Q: What surface of the target does the binder cover?

A: A patch of helices and neighbouring loops on a Restriction system protein Mrr-like N-terminal domain-containing protein from a Poribacteria bacterium. The binder is a nanobody. All structures and outcomes here are computed predictions, not assay measurements.

Q: These are the sequences, numbered sequentially rather than by an antibody scheme.

Target: MSITGKKELEKPILEILADGKEWERMALVVELASRLSLTDAELSEGLGGRHAETISKSKLYRYANRAMEDLQVDGFIENPEHGIWRIKT

Starting nanobody: QVQLQESGGGLVQPGGSLRLSCAASGRISDDYIASWFRQAPGKEREFVATAIWSEGSKFYADSVQGRFTVSRDNAKNTVYLQMNSLKPEDTAVYYCAIYLLYPGSRVYAYWGQGTQVTVSS

Modelled complex:
């Protein structure tokens, strides 16, 4: 149940973006949490064992951003505007 | 190394049909995403359709919904785009992409070279 790193997020992120639509970053992360069936406790888990009072401070958010950067660098997704993501066309 | 080759493009009259093929060379797993994109002259490349085979989910651009269908034949390592009720606005070079998904690992992507579809009176 606990997220161990960014690698496990690449597949579900690409599956979310596979619909070809533009996704706002937080909407993508919320959808990712839903697909992974994360509990409230898991969503409240921050880096280094810290409590995350918001999703943006969570391990999920941090690792999702890193996975998205890797997918972008590798040419699978693109960031057409600030905070907006989609499958690379 | 996997290579993709699109085929099945050509000249067709409005209202006609074409079936595009995207054949993969080499062995691929059955768990992948297949996408189709197109680029008309002077326009940016645009999304057409995607299938996520492991989930059975398919997505289509609004402009092609109800007219285009994605399918596959795993024995032939081939993905298809059936295009019905073609319109002049569908004129473009069509590209396929296949994303291989390995749990806990990197995603791998392969792209074809494109096939021309021309819908003209």
């Amino acid at each position: 149940m606990s997220i161990t790193g960014k690698k496990e997020l690449e597949k579900p992120i690409l599956e979310i973006l596979a619909d070809g639509k533009e996704w706002e970053r937080m909407a993508l992360v919320v959808e990712l949490a839903s697909r992974l069936s994360l509990t409230d406790a898991e969503l409240s888990e921050g880096l280094g064992g810290r409590h995350a009072e918001t999703i943006s401070k969570s391990k999920l958010y941090r690792y999702a951003n890193r996975a998205m950067e890797d997918l972008q660098v590798d040419g699978f997704i693109e960031n057409p505007e600030h905070g907006i993501w989609r499958i690379k066309t | 190394q996997v290579q993709l080759q699109e085929s099945g493009g050509g000249l067709v009259q409005p209202g006609g049909s074409l079936r595009l093929s995207c054949a993969a060379s080499g062995r691929i797993s059955d768990d992948y995403i297949a996408s189709w994109f197109r680029q008309a002259p002077g326009k940016e490349r645009e999304f057409v359709a995607t299938a996520i085979w492991s989930e059975g989910s398919k997505f289509y651009a609004d402009s092609v919904q109800g007219r285009f269908t994605v399918s596959r034949d795993n024995a032939k390592n081939t993905v298809y785009l059936q295009m019905n009720s073609l319109k002049p606005e569908d004129t473009a070079v069509y590209y396929c992409a296949i994303y291989l998904l390995y749990p806990g690992s990197r995603v791998y992507a392969y792209w074809g070279q494109g096939t021309q579809v021309t819908v003209s009176s």

Each variant is compared with the parent sequence, the best design so far. What does Tyr99→Leu, in the nanobody's CDR3 loop, do?

A: It ranks lower. Neither the starting design nor this variant can be placed reliably on the target, so no contacts explain the difference.

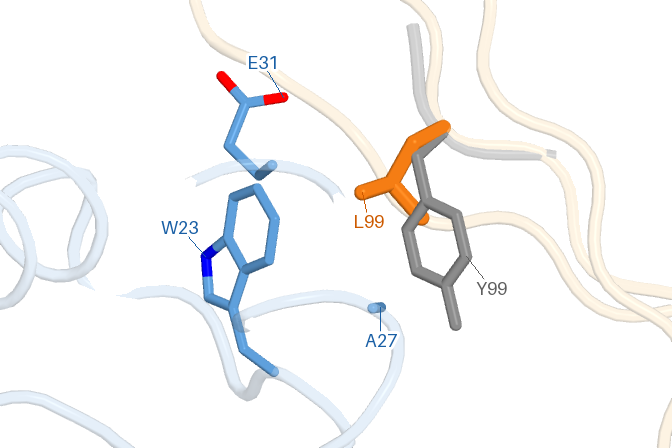
Tyr99→Leu near target Trp23, Ala27 and Glu31, with the old binder overlaid on the new pose, the old side chain gray, the new one orange and target residues blue. The close-ups each come from a single predicted structure, whose polar contacts are dashed; only those that persist from model to model count as bonds in the text.

Q: What about Ile33→Thr in CDR1 and Glu55→Ile in CDR2, with Arg106→Ser and Val107→Ala in CDR3?

A: This variant is less likely to bind, by the model. Its placement stays uncertain, and no single swap can be blamed.

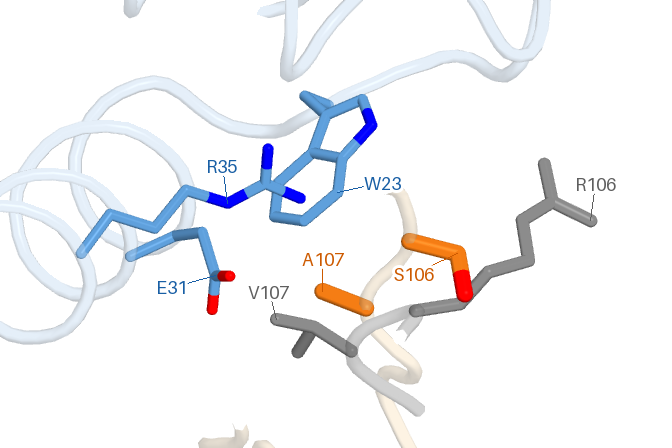
Val107→Ala and Arg106→Ser near target Trp23, Glu31 and Arg35, with the old binder overlaid on the new pose.

Q: And Glu55→Arg with Val107→Asn?

A: The pair ranks lower. It reverses a charge in CDR2 and adds a polar amide to CDR3, but yields no dependable pose to interpret.

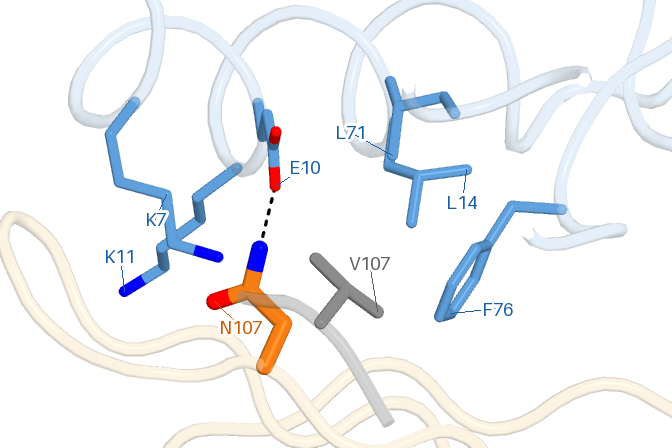
Val107→Asn with target Lys7, Glu10, Lys11, Leu14, Leu71 and Phe76.

Q: How does Gly104→Leu in CDR3 fare?

A: The modelled interaction gets weaker. Replacing glycine restricts a loop's backbone, but with the pose unresolved, the cause is unknown.

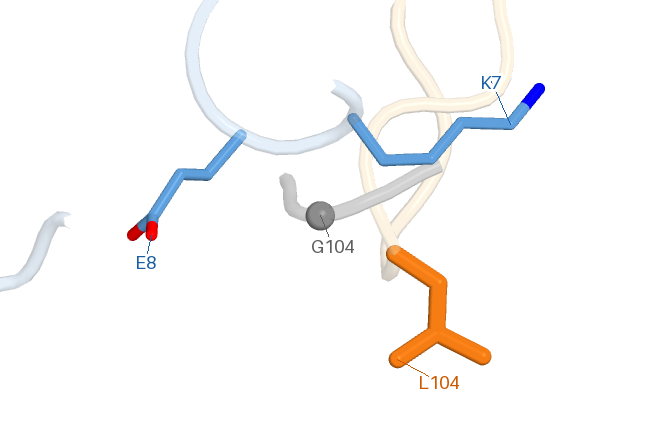
Gly104→Leu beside target Lys7 and Glu8.

Q: And Phe59→Trp in CDR2 with Val107→Ser?

A: That ranks lower too. The larger ring and small hydroxyl still leave the nanobody without a clear position, so the starting design remains the parent sequence.

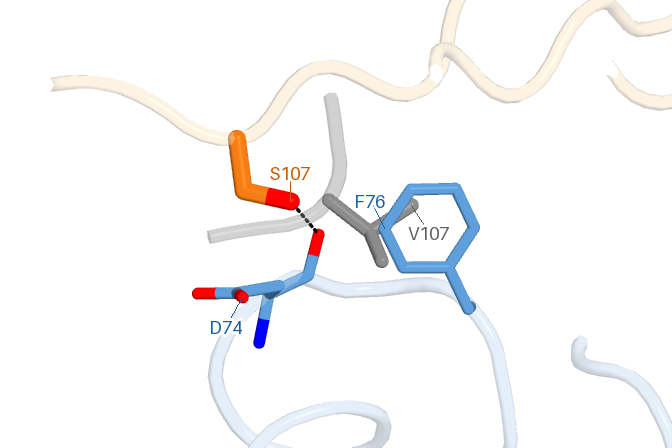
Val107→Ser near target Asp74 and Phe76, with the old binder overlaid on the new pose.

Q: What does Val107→Asn do alone?

A: It ranks far higher and becomes the parent sequence. A credible pose appears, with Asn107 hydrogen-bonding to the target's helical Lys7 and Glu10 and resting against its Phe76. An amide both donates and accepts hydrogen bonds, which valine's side chain cannot, so it plausibly suits these opposite charges. Its earlier companion, Glu55→Arg, apparently cancelled the benefit.

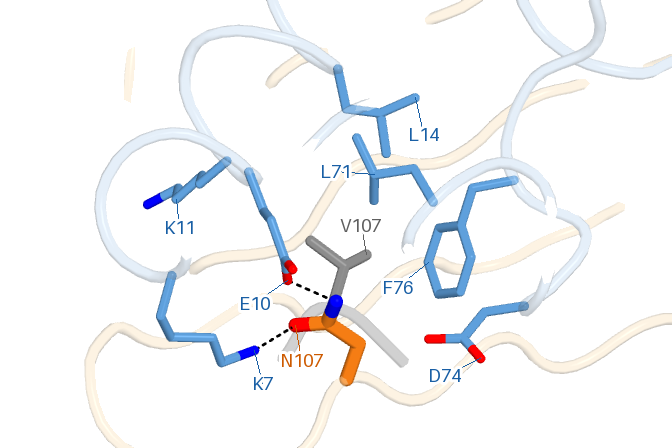
Val107→Asn with target Lys7, Glu10, Asp74, Phe76 and nearby residues.

Q: What happens with Ser54→Lys in CDR2?

A: Binding becomes less likely, by the model. Ser54 grazes target Lys11 and Glu15, whereas lysine makes no lasting contact, perhaps repelled by Lys11. The binder's Tyr99 and Trp111 pick up target Lys88, but Tyr99 loses target Leu14 and Leu101 loses target Glu10.

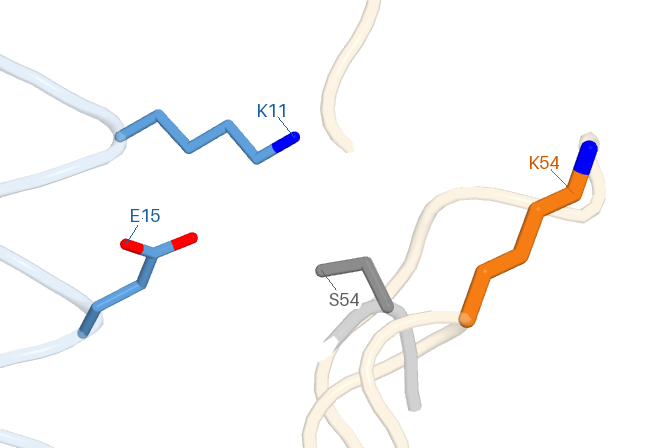
Ser54→Lys beside target Lys11 and Glu15.

Q: And Tyr108→Arg in CDR3?

A: It ranks lower. Both side chains only brush target Phe76, so the contacts do not account for the drop.

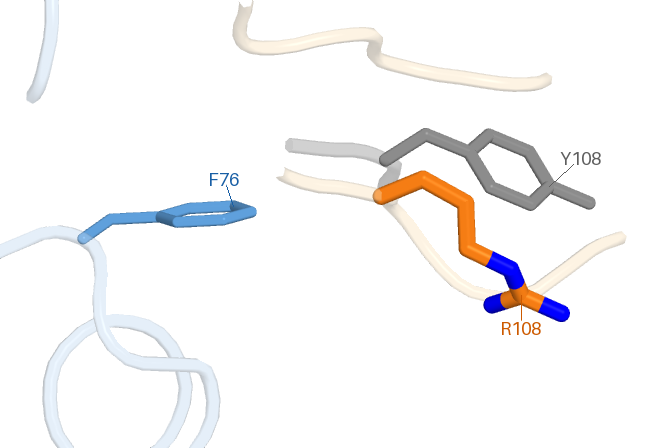
Tyr108→Arg beside target Phe76.

Q: What comes of Ser57→Asn and Lys58→Thr in CDR2, plus Tyr99→Ile and Leu101→Ile in CDR3?

A: The modelled interaction gets stronger, and all four swaps are carried forward. Positions 57 and 58 have no steady hold on the target before or after. Ile99 keeps tyrosine's contacts with target Leu14 and Phe76 but drops Ile87. Ile101 keeps target Lys11 and Leu14 but drops Glu10 and Phe76.

Elsewhere, the binder's Ile33 gains target Glu15 and Ala18, and Trp111 gains Thr89, while Phe59 leaves Ala18 and Asn107 loses its bond to Lys7. Compact, branched side chains may seat better around Leu14, but no swap can be credited individually.

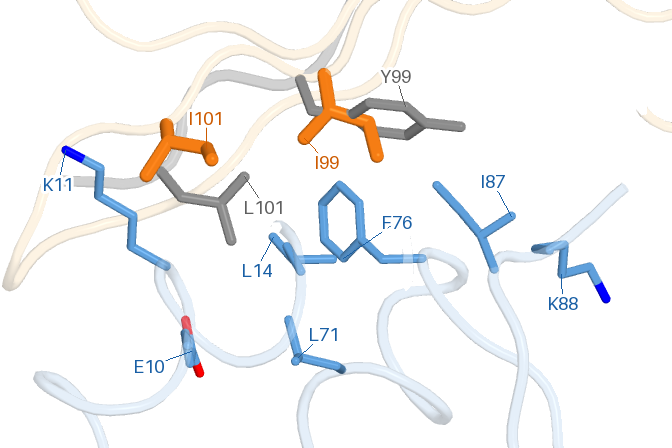
Leu101→Ile and Tyr99→Ile with target Lys11, Leu14, Phe76, Ile87 and nearby residues.

Q: How does Tyr108→Asp compare?

A: It ranks far lower. Aspartate skims target Phe76 just as tyrosine does, but the binder's Ile33 loses target Glu15 and Trp111 loses Thr89. Those distant losses suggest an indirect effect on how the nanobody sits.

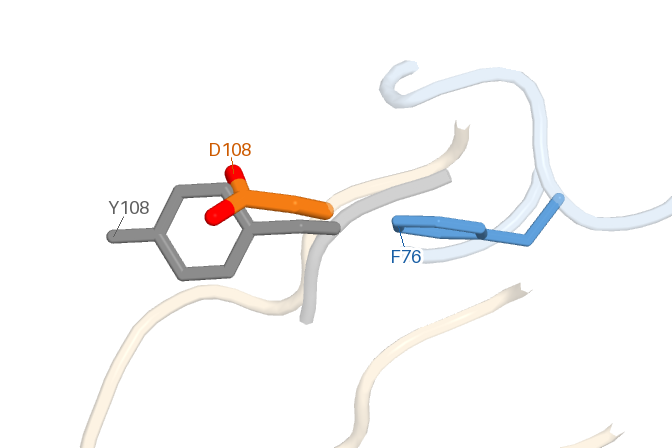
Tyr108→Asp beside target Phe76.

Q: What about Glu55→Pro with Ile99→Leu?

A: By the model, this pair is less likely to bind. Proline removes a negative charge close to target Glu15 but makes no stable contact itself. Leu99 retains target Phe76 and lets go of Leu14. The binder's Trp53 gains target Lys11, Leu14 and a hydrogen bond to Glu15, while Ile33 loses Glu15 and Ala18, and Trp111 loses Thr89. Any relief of charge repulsion seems to be outweighed.

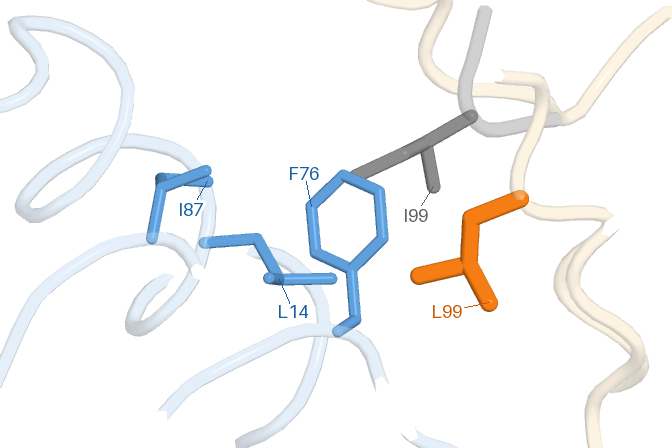
Ile99→Leu with target Leu14, Phe76 and Ile87.

Q: And Ile52→Leu in CDR2 with Ser105→Thr in CDR3?

A: The modelled interaction gets much weaker. In the parent sequence, Ile52 lies against target Glu15 and Ala18, and the backbone of Ser105 hydrogen-bonds to target Lys7. The variant has no trustworthy pose. Both swaps are conservative, but altered branching could spoil either the fit or the loop shape.

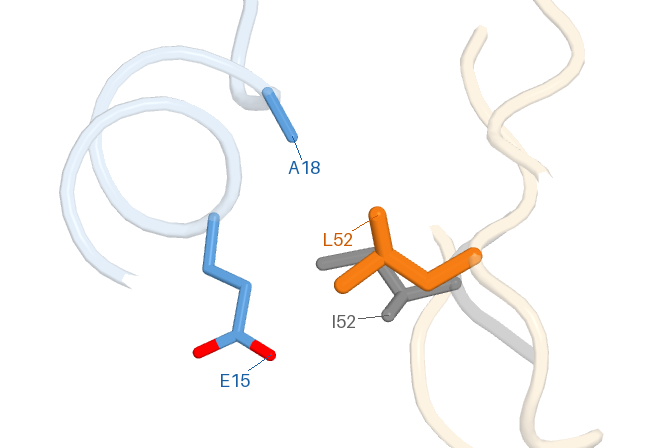
Ile52→Leu beside target Glu15 and Ala18.

Q: What does Ile99→Leu do alongside Ile101→Tyr?

A: Together they rank far lower. Both positions lose target Leu14, leaving Leu99 on Phe76 and Tyr101 on Lys11. The binder's Ser54 gains a hydrogen bond to target Lys11, Glu55 meets Glu15 and Phe59 regains Ala18, but Ile33 loses Glu15 and Ala18. Tyrosine may be too bulky here, though its effect is not isolated.

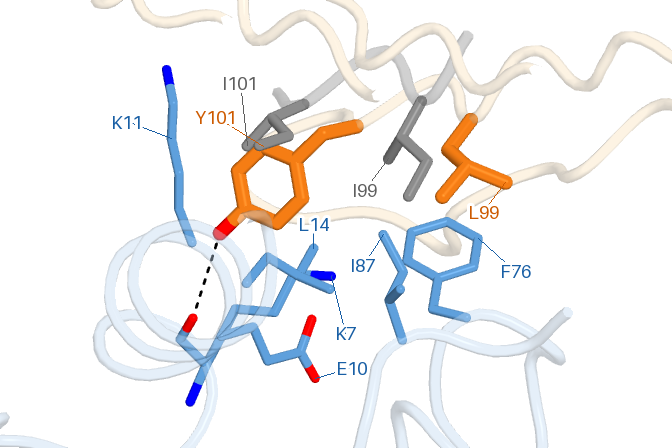
Ile101→Tyr and Ile99→Leu with target Lys11, Leu14, Phe76 and nearby residues.

Q: And Ile99→Asn?

A: It is far less likely to bind, by the model. Ile99 sits against target Leu14 and Phe76, and with asparagine the pose becomes unreliable. That hydrophobic patch probably offers little to satisfy a polar amide.

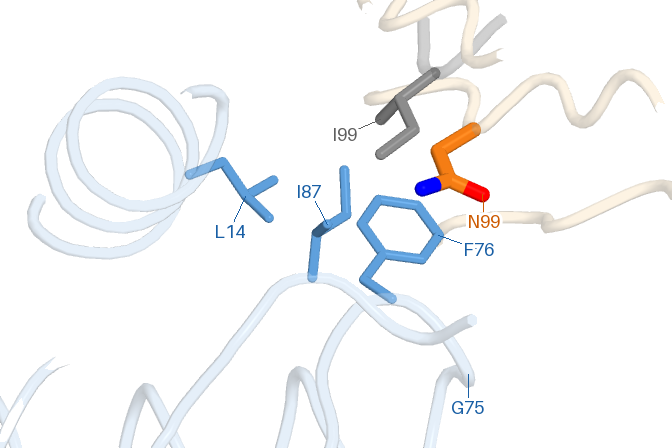
Ile99→Asn with target Leu14, Gly75, Phe76 and Ile87.

Q: What about Ser105→Lys?

A: It ranks about the same, and the parent sequence stays. The hydrogen bond to target Lys7 survives, and the binder's Ile99 adds a contact with target Ile87. That bond uses the binder's backbone, which may be why such a different side chain is tolerated.

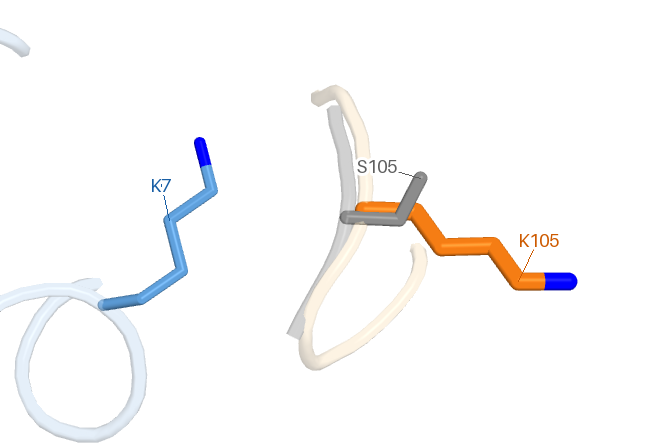
Ser105→Lys beside target Lys7.

Q: And Ile99→Leu with Tyr108→Asp?

A: The pair ranks higher, and both swaps are kept. The pose shifts: Leu99 trades target Leu14 for Asp74 while holding Phe76, and position 108 gives up its faint touch on Phe76. The binder's Ile33 moves from target Glu15 and Ala18 onto Phe76, and Asn107 leaves that ring. Trp53 gains target Lys11 and a hydrogen bond to Glu15.

Asp108 alone ranks far lower, and every earlier variant with Leu99 falls below its parent sequence. The gain therefore seems to depend on the combination and its new seating.

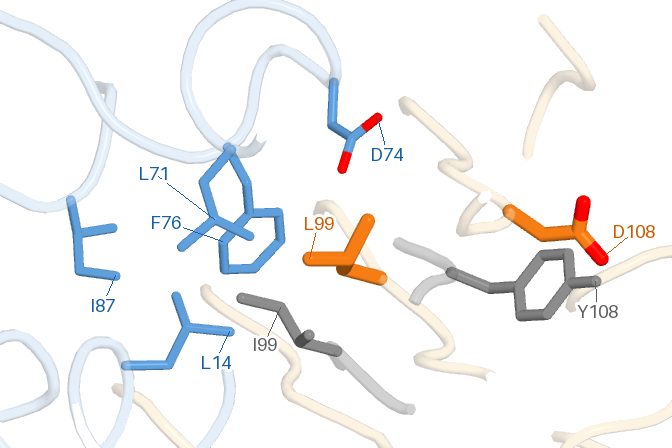
Ile99→Leu and Tyr108→Asp with target Leu14, Leu71, Asp74, Phe76 and Ile87.

Q: Which design is best overall?

A: That last variant, which ranks far higher than the start, though its predicted interface is only moderately confident. It carries Ser57→Asn, Lys58→Thr, Tyr99→Leu, Leu101→Ile, Val107→Asn and Tyr108→Asp.

Final nanobody: QVQLQESGGGLVQPGGSLRLSCAASGRISDDYIASWFRQAPGKEREFVATAIWSEGNTFYADSVQGRFTVSRDNAKNTVYLQMNSLKPEDTAVYYCAILLIYPGSRNDAYWGQGTQVTVSS

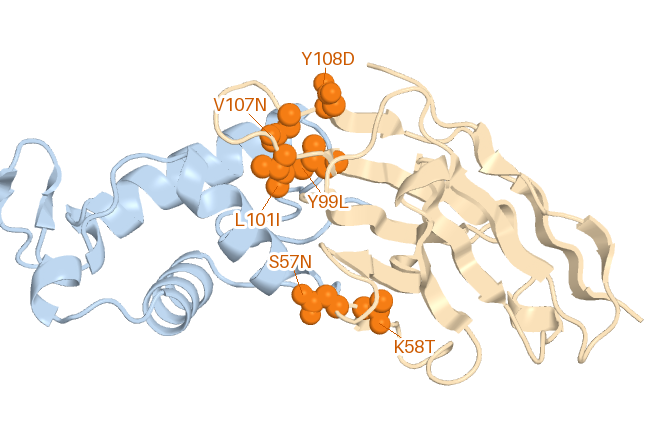
The whole final complex, with the target pale blue, the binder pale orange and side chains that differ from the start as orange spheres.

Q: So what does this target want from a binder?

A: The predictions favor a hydrophobic centre with polar partners around it. The binder's Ile33, Ala97, Leu99 and Ile101 cover the patch formed by target Leu14 and Phe76. The best-supported single choice is Asn107, whose amide suits target Lys7, Glu10 and Asp74. The backbones at binder positions 102 and 105 also hydrogen-bond to Lys7.

Along the same target helix, the model pairs the binder's acidic Asp31 with Lys11, aromatic Trp53 with Lys11 and Glu15, and Thr50, Ile52 and Phe59 with Ala18. The framework contributes too: Phe47 meets target Asp19 and Gly20, Phe37 and Arg45 meet Thr89, and Trp111 meets Asp74 and Gly75.

The predictions disfavor asparagine at binder position 99, lysine at 54, arginine at 55 or 108, and Asp108 without Leu99. Tyr101 and the Leu52 and Thr105 pair are also suspect, though none is tested singly. Swaps are best judged in combination, because a side chain that lowers the ranking alone can belong to a higher-ranking design once the pose shifts.